# A nanobody against dTDP-4-dehydrorhamnose 3,5-epimerase

A glutamine sits on a short helical stretch near the C-terminus of this target, offering hydrogen bonds through both its side chain and its backbone. Around it lie a proline, a patch of aliphatic side chains and a scattering of charges. The protein is dTDP-4-dehydrorhamnose 3,5-epimerase, a bacterial enzyme that helps make rhamnose. All structures and binding effects described here are computed, and none has been measured.

Target sequence: MRRTPEEVPGVQLFTAECFRDERGFLVEAWVRSKLRARGIEGEFRQAVQTVSRRGVARGLHFQWAPPVAKLVRCAQGAVLDVIVDVRIGSPTLGDHVAVELSGENHRLLWVPNGFAHGFMALEDQSMMFYQFTAEWSPAGEGAIRWNDEALGVSWPDIPPIVSERDQRAPTLEEWLRDPRSQNFRYGQDESRQART

Starting nanobody: EVQLVESGGGLVQPGGSLRLSCAASGRIENIIGSGWYRQAPGKGRELVAGINGNGVITGYADSVKGRFTISRDNAKNTLYLQMNSLRPEDTAVYYCAFLIAQPVGERIRYYLYWGQGTLVTVSS

This is the structural model for those sequences.
Amino acid sequence: MRRTPEEVPGVQLFTAECFRDERGFLVEAWVRSKLRARGIEGEFRQAVQTVSRRGVARGLHFQWAPPVAKLVRCAQGAVLDVIVDVRIGSPTLGDHVAVELSGENHRLLWVPNGFAHGFMALEDQSMMFYQFTAEWSPAGEGAIRWNDEALGVSWPDIPPIVSERDQRAPTLEEWLRDPRSQNFRYGQDESRQART
Amino acid sequence: EVQLVESGGGLVQPGGSLRLSCAASGRIENIIGSGWYRQAPGKGRELVAGINGNGVITGYADSVKGRFTISRDNAKNTLYLQMNSLRPEDTAVYYCAFLIAQPVGERIRYYLYWGQGTLVTVSS
């Protein structure tokens, strides 16, 4: 099911300040004190940039060891950015947020630990910047399939260009059957029991 | 409703062994996975070992690989954790959990049921 950012606990979507004049613009990509005022406490440990052709789809990726949260923006071009809640016990498990990020809208998406993240580039030369709260760890990362039908993501009708790795990713159901999925839990009382 | 009861905790010296058990009862259809978790004082609950519903796929935290073994007796609906070469840092309350898929209307919902915990203390 598709959700707004406000409907999913921990996710935030907001607009970076942009200062424009005849020469171009300056965007505050992130400001520690402004992030802290929003309750975003993690320190960034790694920054990554991608540049993608129109139709490139990357994701949906996560990392549990060490856990990672991400601040994501599109610096040039445009993408449809998608995150999926993979937190076991979450009321929104398997639901997604899909938003457009672009070099014109200057949106920032905060992606907490426990979300699978990816995008499809809507334009050539779409440039994504990531700020991660942990370094990449190949032994502690994984993915779910970007076009898993059960997720119900409405991807743009653009011929997709997808890596071999992302094509072979498990569906959400397959991932939930992997015991490593149990590293992602919704942050409520560990003693709770589900009710019917 | 699902009920999980852990047993087998206790005090053990470093280098020793313990075997934890978790007996599941109630509506335990469609178990898709189960696991052992631990929580040391002042820390969050972490996954120690997990096993899928048919018992074929297992996974372990790095801190316990080679020392702990998870297994499941499907006939008894009982989950086990064999803990060998125990260290003081393994001291924690250990919880079992079962991940169950349930149809709710036209959707499938996934629930993680927890036991009450069993204390393991590793100390001289």
């Amino acid at each position: 099911m598709r959700r707004t950012p406000e409907e999913v606990p921990g996710v935030q979507l907001f607009t970076a300040e942009c200062f424009r004049d005849e020469r171009g613009f300056l965007v505050e990509a992130w400001v520690r004190s402004k992030l802290r005022a929003r309750g975003i406490e993690g320190e960034f440990r790694q920054a990554v940039q991608t540049v993608s052709r129109r139709g490139v789809a990357r994701g949906l990726h996560f990392q549990w060891a060490p856990p990672v949260a991400k601040l994501v923006r599109c610096a040039q071009g445009a993408v449809l950015d998608v995150i999926v809640d993979v937190r076991i016990g979450s009321p929104t498990l398997g639901d997604h947020v899909a938003v457009e990020l672009s070099g014109e809208n200057h949106r920032l998406l905060w992606v907490p630990n426990g979300f699978a993240h990816g995008f499809m580039a809507l334009e050539d030369q779409s440039m994504m910047f990531y700020q991660f709260t942990a370094e990449w760890s190949p032994a502690g990362e994984g993915a779910i399939r970007w076009n898993d039908e059960a997720l119900g993501v409405s991807w743009p009708d653009i011929p997709p260009i997808v890596s071999e790795r992302d094509q072979r990713a498990p569906t959400l159901e397959e991932w939930l059957r992997d015991p490593r999925s149990q590293n992602f839990r919704y942050g409520q009382d560990e003693s709770r029991q589900a009710r019917t | 409703e699902v009920q999980l009861v852990e047993s087998g905790g206790g005090l053990v010296q470093p280098g020793g062994s313990l075997r934890l058990s978790c007996a599941a009862s109630g509506r335990i259809e469609n178990i898709i996975g189960s696991g052992w978790y631990r929580q040391a004082p002042g820390k969050g609950r972490e996954l120690v070992a997990g096993i899928n519903g048919n018992g074929v796929i297992t996974g372990y935290a790095d801190s316990v690989k080679g020392r702990f073994t998870i297994s499941r007796d499907n006939a008894k609906n009982t989950l086990y954790l064999q803990m060998n070469s125990l260290r003081p840092e393994d001291t924690a309350v250990y919880y079992c959990a079962f991940l169950i898929a349930q149809p709710v209307g036209e959707r499938i919902r996934y629930y993680l049921y927890w036991g009450q915990g069993t204390l393991v203390t590793v100390s001289s």

Residues are numbered sequentially along each chain, with no antibody numbering scheme. The glutamine is the target's Q182, initially held by the nanobody's S34 and Y37. Each design changes the nanobody and is compared with the current lead, the best design so far.

## The CDR3 loop

With Y110R+Y113S, both in CDR3, predicted binding is weaker. In the starting design, Y110 rests against the target's L93 and L176, while Y113 meets its A194. The variant cannot be placed reliably on the target. Losing aromatic cover for nonpolar surface is a plausible cause, though the two changes cannot be separated.

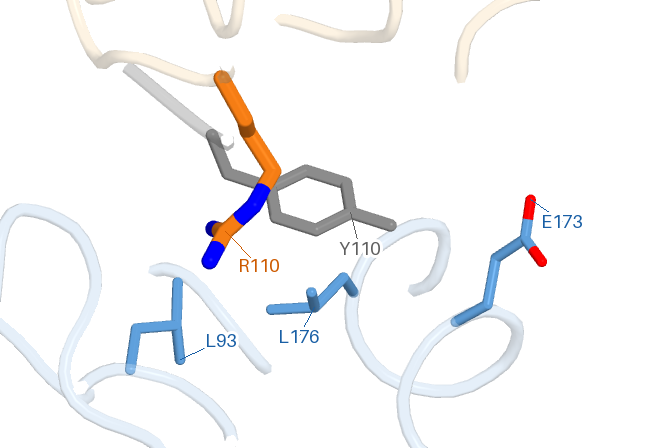
Y110R laid onto the earlier pose near the target's L93, E173 and L176, with the old side chain gray, the new one orange and target residues blue. Only one of the repeated predictions is pictured each time, with dashes for its possible hydrogen bonds; the text goes by what most predictions agree on, which may be fewer bonds.

Q102R, also in CDR3, is predicted to bind much better and becomes the current lead. Neither glutamine nor arginine makes a lasting target contact here. Elsewhere, the nanobody's L99 reaches the target's L176, framework R45 settles against the target's R185 despite their like charges, and Y37 loses its hydrogen bond to the Q182 side chain. These small shifts do not clearly explain so large a gain.

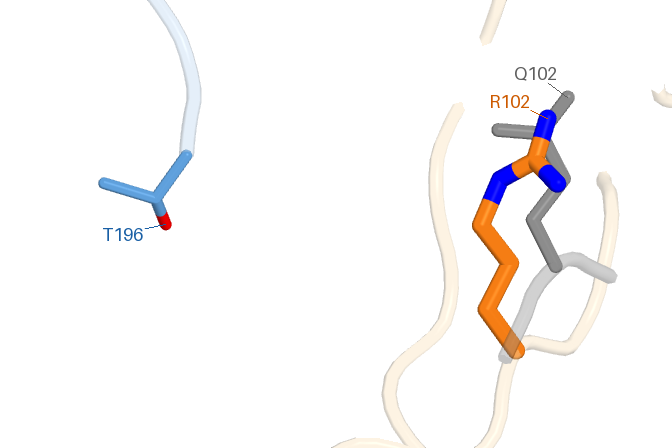
Q102R, shown with the target's T196.

## Around the target's P179 and Q182

N52S, in CDR2, makes predicted binding much weaker. Asparagine and serine both merely graze the target's R177 and P179, so the contacts leave the loss unexplained.

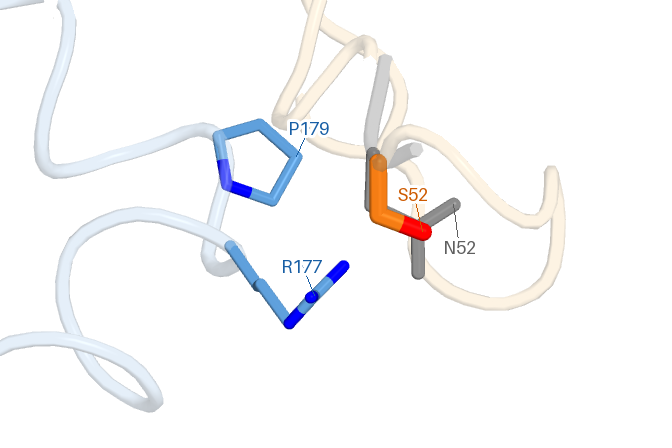
N52S beside the target's R177 and P179.

The design carrying S34M+L112D is predicted to bind much worse. In CDR1, M34 keeps the backbone hydrogen bond to the target's Q182. In CDR3, D112 stays against the target's I88 and G89, as leucine did, and adds a salt bridge to its R185.

The pose shifts, however, and the nanobody loses both R109's salt bridge to the target's D95 and Y110's hydrogen bond to its E173. A new ion pair may be poor compensation for a bulkier residue at 34 or a charge against a nonpolar surface.

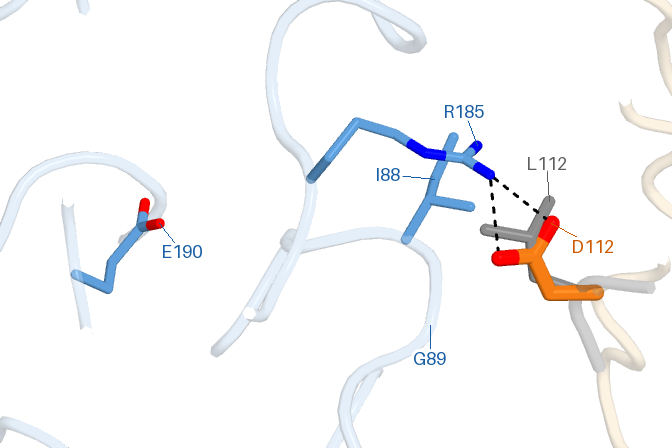
L112D with the target's I88, G89, R185 and E190.

For G33V, in CDR1, predicted binding is stronger, and this design takes over as the current lead. Glycine only brushes the target's Q182, whereas valine fits against both P179 and Q182. A compact nonpolar side chain suits a proline ring and probably fills space that glycine leaves empty.

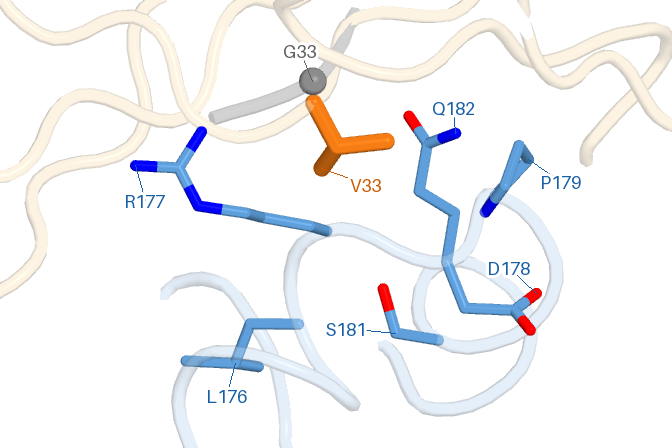
G33V beside the target's L176 to P179, S181 and Q182.

T58Y is predicted to bind much worse. This CDR2 threonine makes only glancing contact with the target's P179, and with tyrosine no dependable binding pose emerges. The ring may be too large for the position, or may disturb the loop.

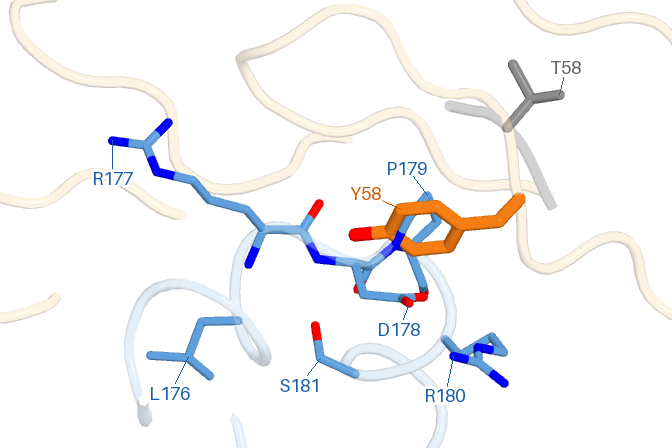
T58Y laid onto the earlier pose, alongside target residues L176 through S181.

## The nonpolar contacts and their neighbors

Predicted binding is much weaker with G50D+L99S. In the current lead, G50 of CDR2 lies just within reach of the target's P179 and Q182, and L99 of CDR3 nestles against its I88 and L176. The variant's placement is uncertain. Aspartate could crowd a tight spot, serine could leave the hydrophobic patch uncovered, or both.

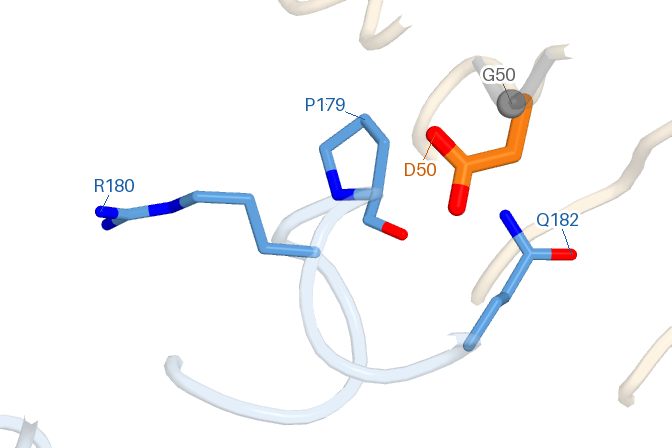
G50D laid onto the earlier pose near the target's P179, R180 and Q182.

V33H+R109M is also predicted to bind much worse. It replaces the valine against the target's P179 and Q182 with a larger, polar ring. It also removes the CDR3 charge that pairs with the target's D95, albeit near the like-charged R3. No trustworthy pose remains to show which matters more.

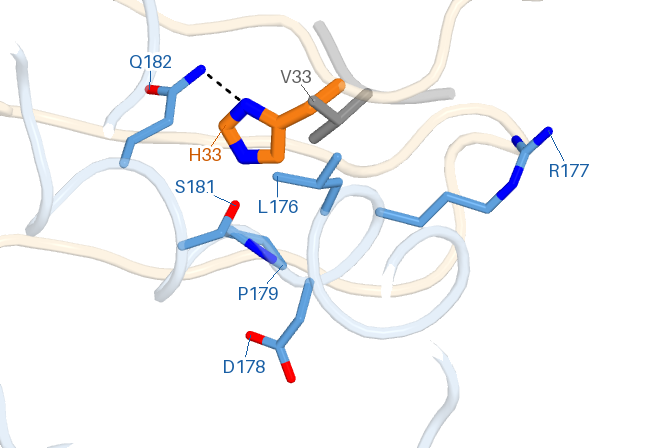
V33H beside the target's L176 to P179, S181 and Q182.

Combining I32K+L112F gives much weaker predicted binding. I32, in CDR1, normally lies across the target's E173, L176 and R177, while L112 covers its I88 and G89. The new design has no well-defined position on the target. Lysine might pair with E173, but it would also bring a positive charge close to a leucine and an arginine.

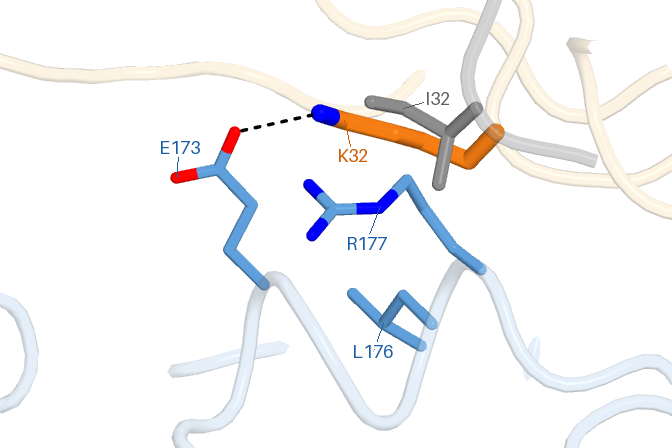
I32K with the target's E173, L176 and R177.

N52F is predicted to bind worse. Where the CDR2 asparagine hardly meets the target, phenylalanine presses against R177, D178, P179 and Q182. The pose moves and the nanobody's Y37 regains its hydrogen bond to the Q182 side chain, but V33 loses P179 and Q182, and S34 loses its backbone bond to Q182. The ring seems to win its contacts at the expense of CDR1.

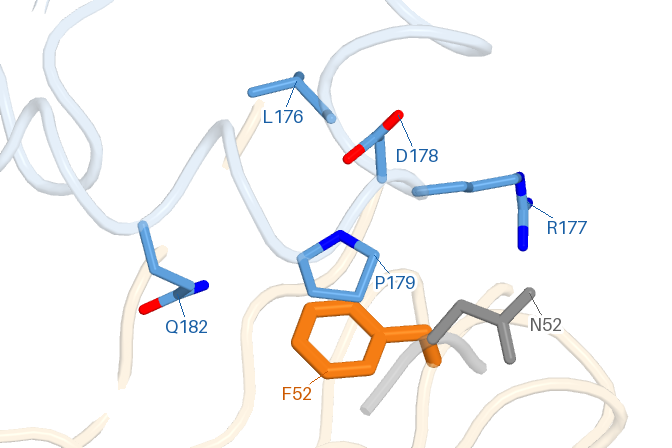
N52F with the target's L176 to P179 and Q182.

## CDR1 and the hydrophobic side of CDR3

With V33D, predicted binding is much weaker. The valine's fit against the target's P179 and Q182 gives way to an unresolved pose. Aspartate is similar in size, so the likely trouble is its charge, which is costly to shield from water against a proline.

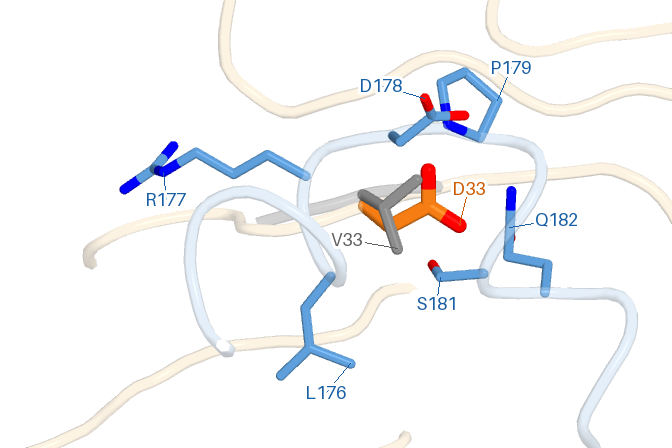
V33D laid onto the earlier pose near the target's L176 to P179, S181 and Q182.

The pair S34T+L99I is predicted to bind much worse. S34 bonds to the target's Q182 through its backbone, and L99 touches the target's I88 and L176, but the variant cannot be positioned with confidence. Both changes look conservative, yet each adds a branch next to the backbone, which may not fit at one or both sites.

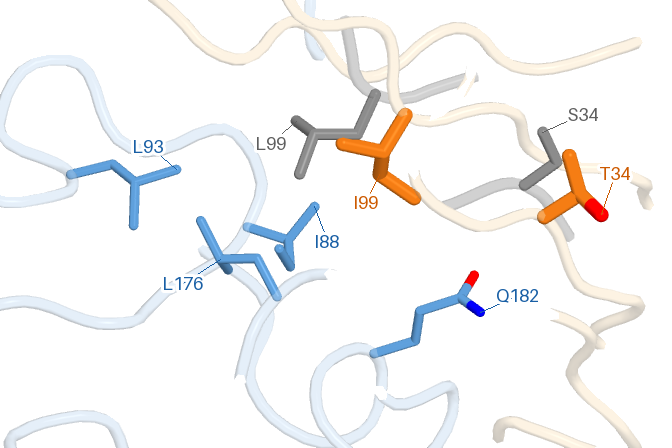
S34T+L99I with the target's I88, L93, L176 and Q182.

S34H+Y110F leads to much weaker predicted binding. Phenylalanine could still cover the target's L93 and L176, but it lacks the hydroxyl that bonds to E173. Histidine adds bulk where the nanobody's backbone meets Q182. The pose is again unreliable, and neither change can be singled out.

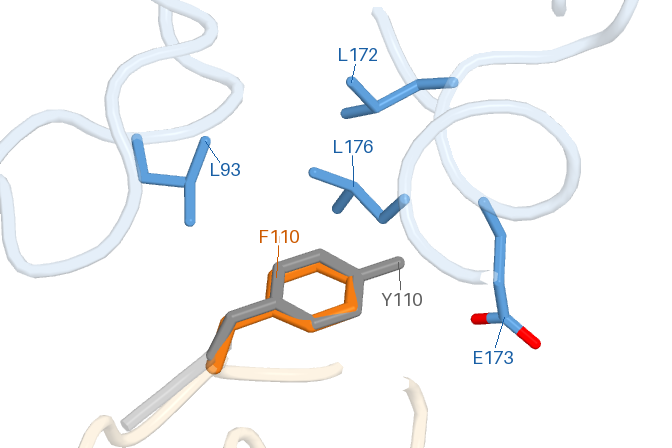
Y110F laid onto the earlier pose among the target's L93, L172, E173 and L176.

On its own, L112F is predicted to bind worse. Phenylalanine keeps leucine's contacts with the target's I88 and G89 and adds a hydrogen bond between its backbone and that of the target's R195, so the contacts offer no obvious reason. The drop is smaller than with I32K+L112F, suggesting that the lysine does harm of its own.

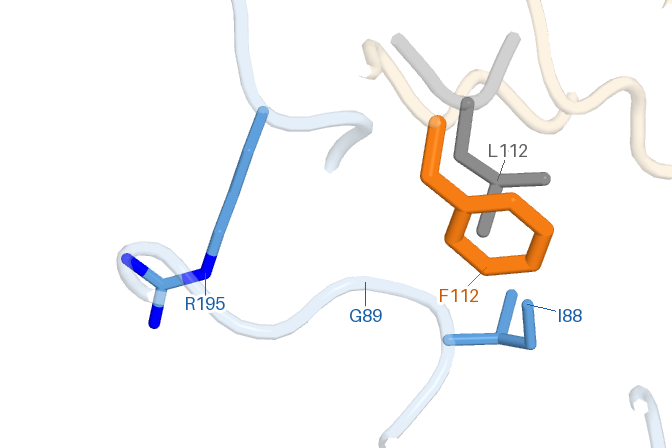
L112F with the target's I88, G89 and R195.

## CDR2 and the flanks of the site

For G50W+L112F, predicted binding is much weaker. No credible pose preserves G50's light touch on the target's P179 and Q182 or L112's contact with its I88 and G89. Because L112F alone costs less, tryptophan probably adds to the damage, perhaps for lack of room.

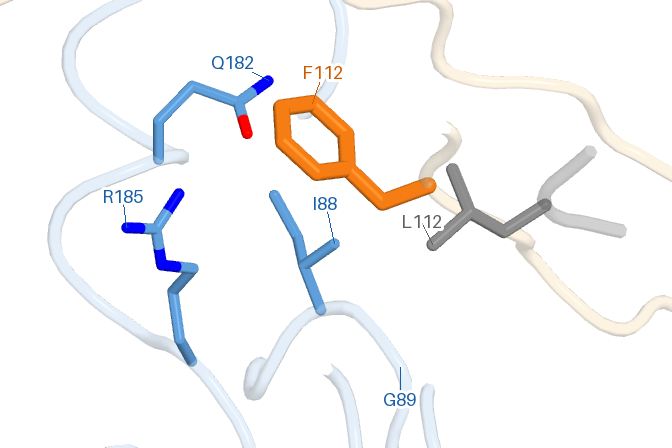
L112F, from the G50W+L112F design, with the target's I88, G89, Q182 and R185.

N52S+A101R is predicted to bind better and becomes the current lead. S52, like asparagine, only skims the target's R177 and P179. In CDR3, A101 has no consistent partner, whereas the longer R101 lies against the target's E173 and forms a salt bridge with it.

That ion pair is the likely source of the gain, especially as N52S alone fares badly in an earlier lead. Still, that lead lacks V33, and A101R is never tested alone.

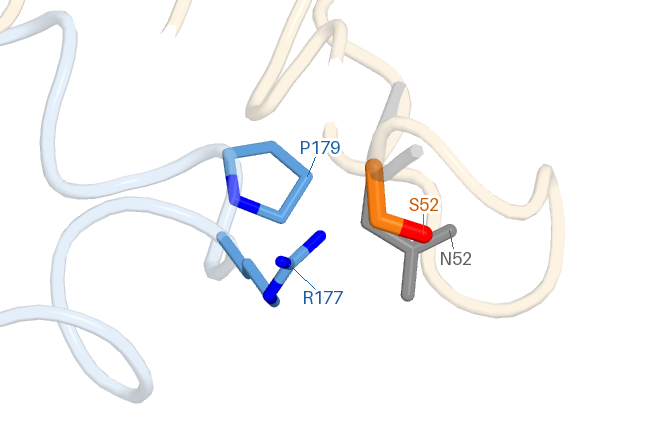
N52S, from the N52S+A101R design, beside the target's R177 and P179.

G59Y leaves predicted binding about the same and is not kept. The CDR2 glycine scarcely reaches the target's P179, while tyrosine lies against both P179 and R180. Framework L47 gains contact with the target's N183, but I32 loses the target's E173, and R101 comes near its like-charged R177. These gains and losses may cancel.

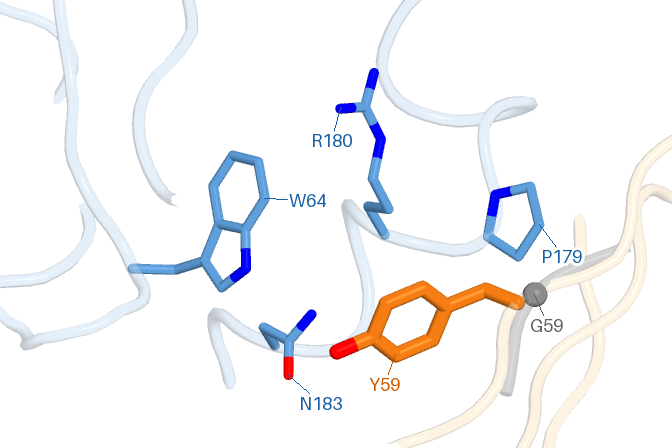
G59Y with the target's W64, P179, R180 and N183.

## What this target wants

The best design carries G33V+N52S+A101R+Q102R. It is predicted to bind much better than the starting nanobody, and its interface is modelled with confidence.

Best design: EVQLVESGGGLVQPGGSLRLSCAASGRIENIIVSGWYRQAPGKGRELVAGISGNGVITGYADSVKGRFTISRDNAKNTLYLQMNSLRPEDTAVYYCAFLIRRPVGERIRYYLYWGQGTLVTVSS

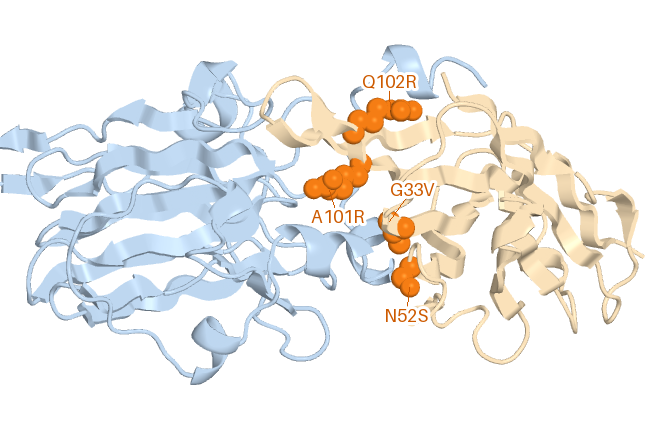
The whole final complex, with the target pale blue, the nanobody pale orange and side chains that differ from the start as orange spheres.

The predictions favor a close fit around the target's Q182, which takes hydrogen bonds from the backbones of the nanobody's S34 and G35 and, at its own backbone, from Y37. Position 33 does best with a compact nonpolar side chain such as valine against the target's P179. Serine at 34 and glycine at 50 look safest, although their replacements are only tested in pairs.

The target's I88, L93 and L176 call for hydrophobic cover, supplied by the nanobody's I32, L99, Y110 and L112. Framework R45 and W114 flank the target's R185. At the edges, the predictions favor arginines at 101 and 109, facing the target's E173 and D95, and Y110's hydroxyl also bonds to E173. Arginine at 102 is strongly favored without an evident partner.

The changes to avoid are a negative charge at 33, aromatic rings at 52, 58 or 112, and probably any charge or polar group in place of the hydrophobic contacts. Extra contacts are a poor trade in these models when they pull the nanobody away from its hold on Q182 or its pairing with D95 and E173.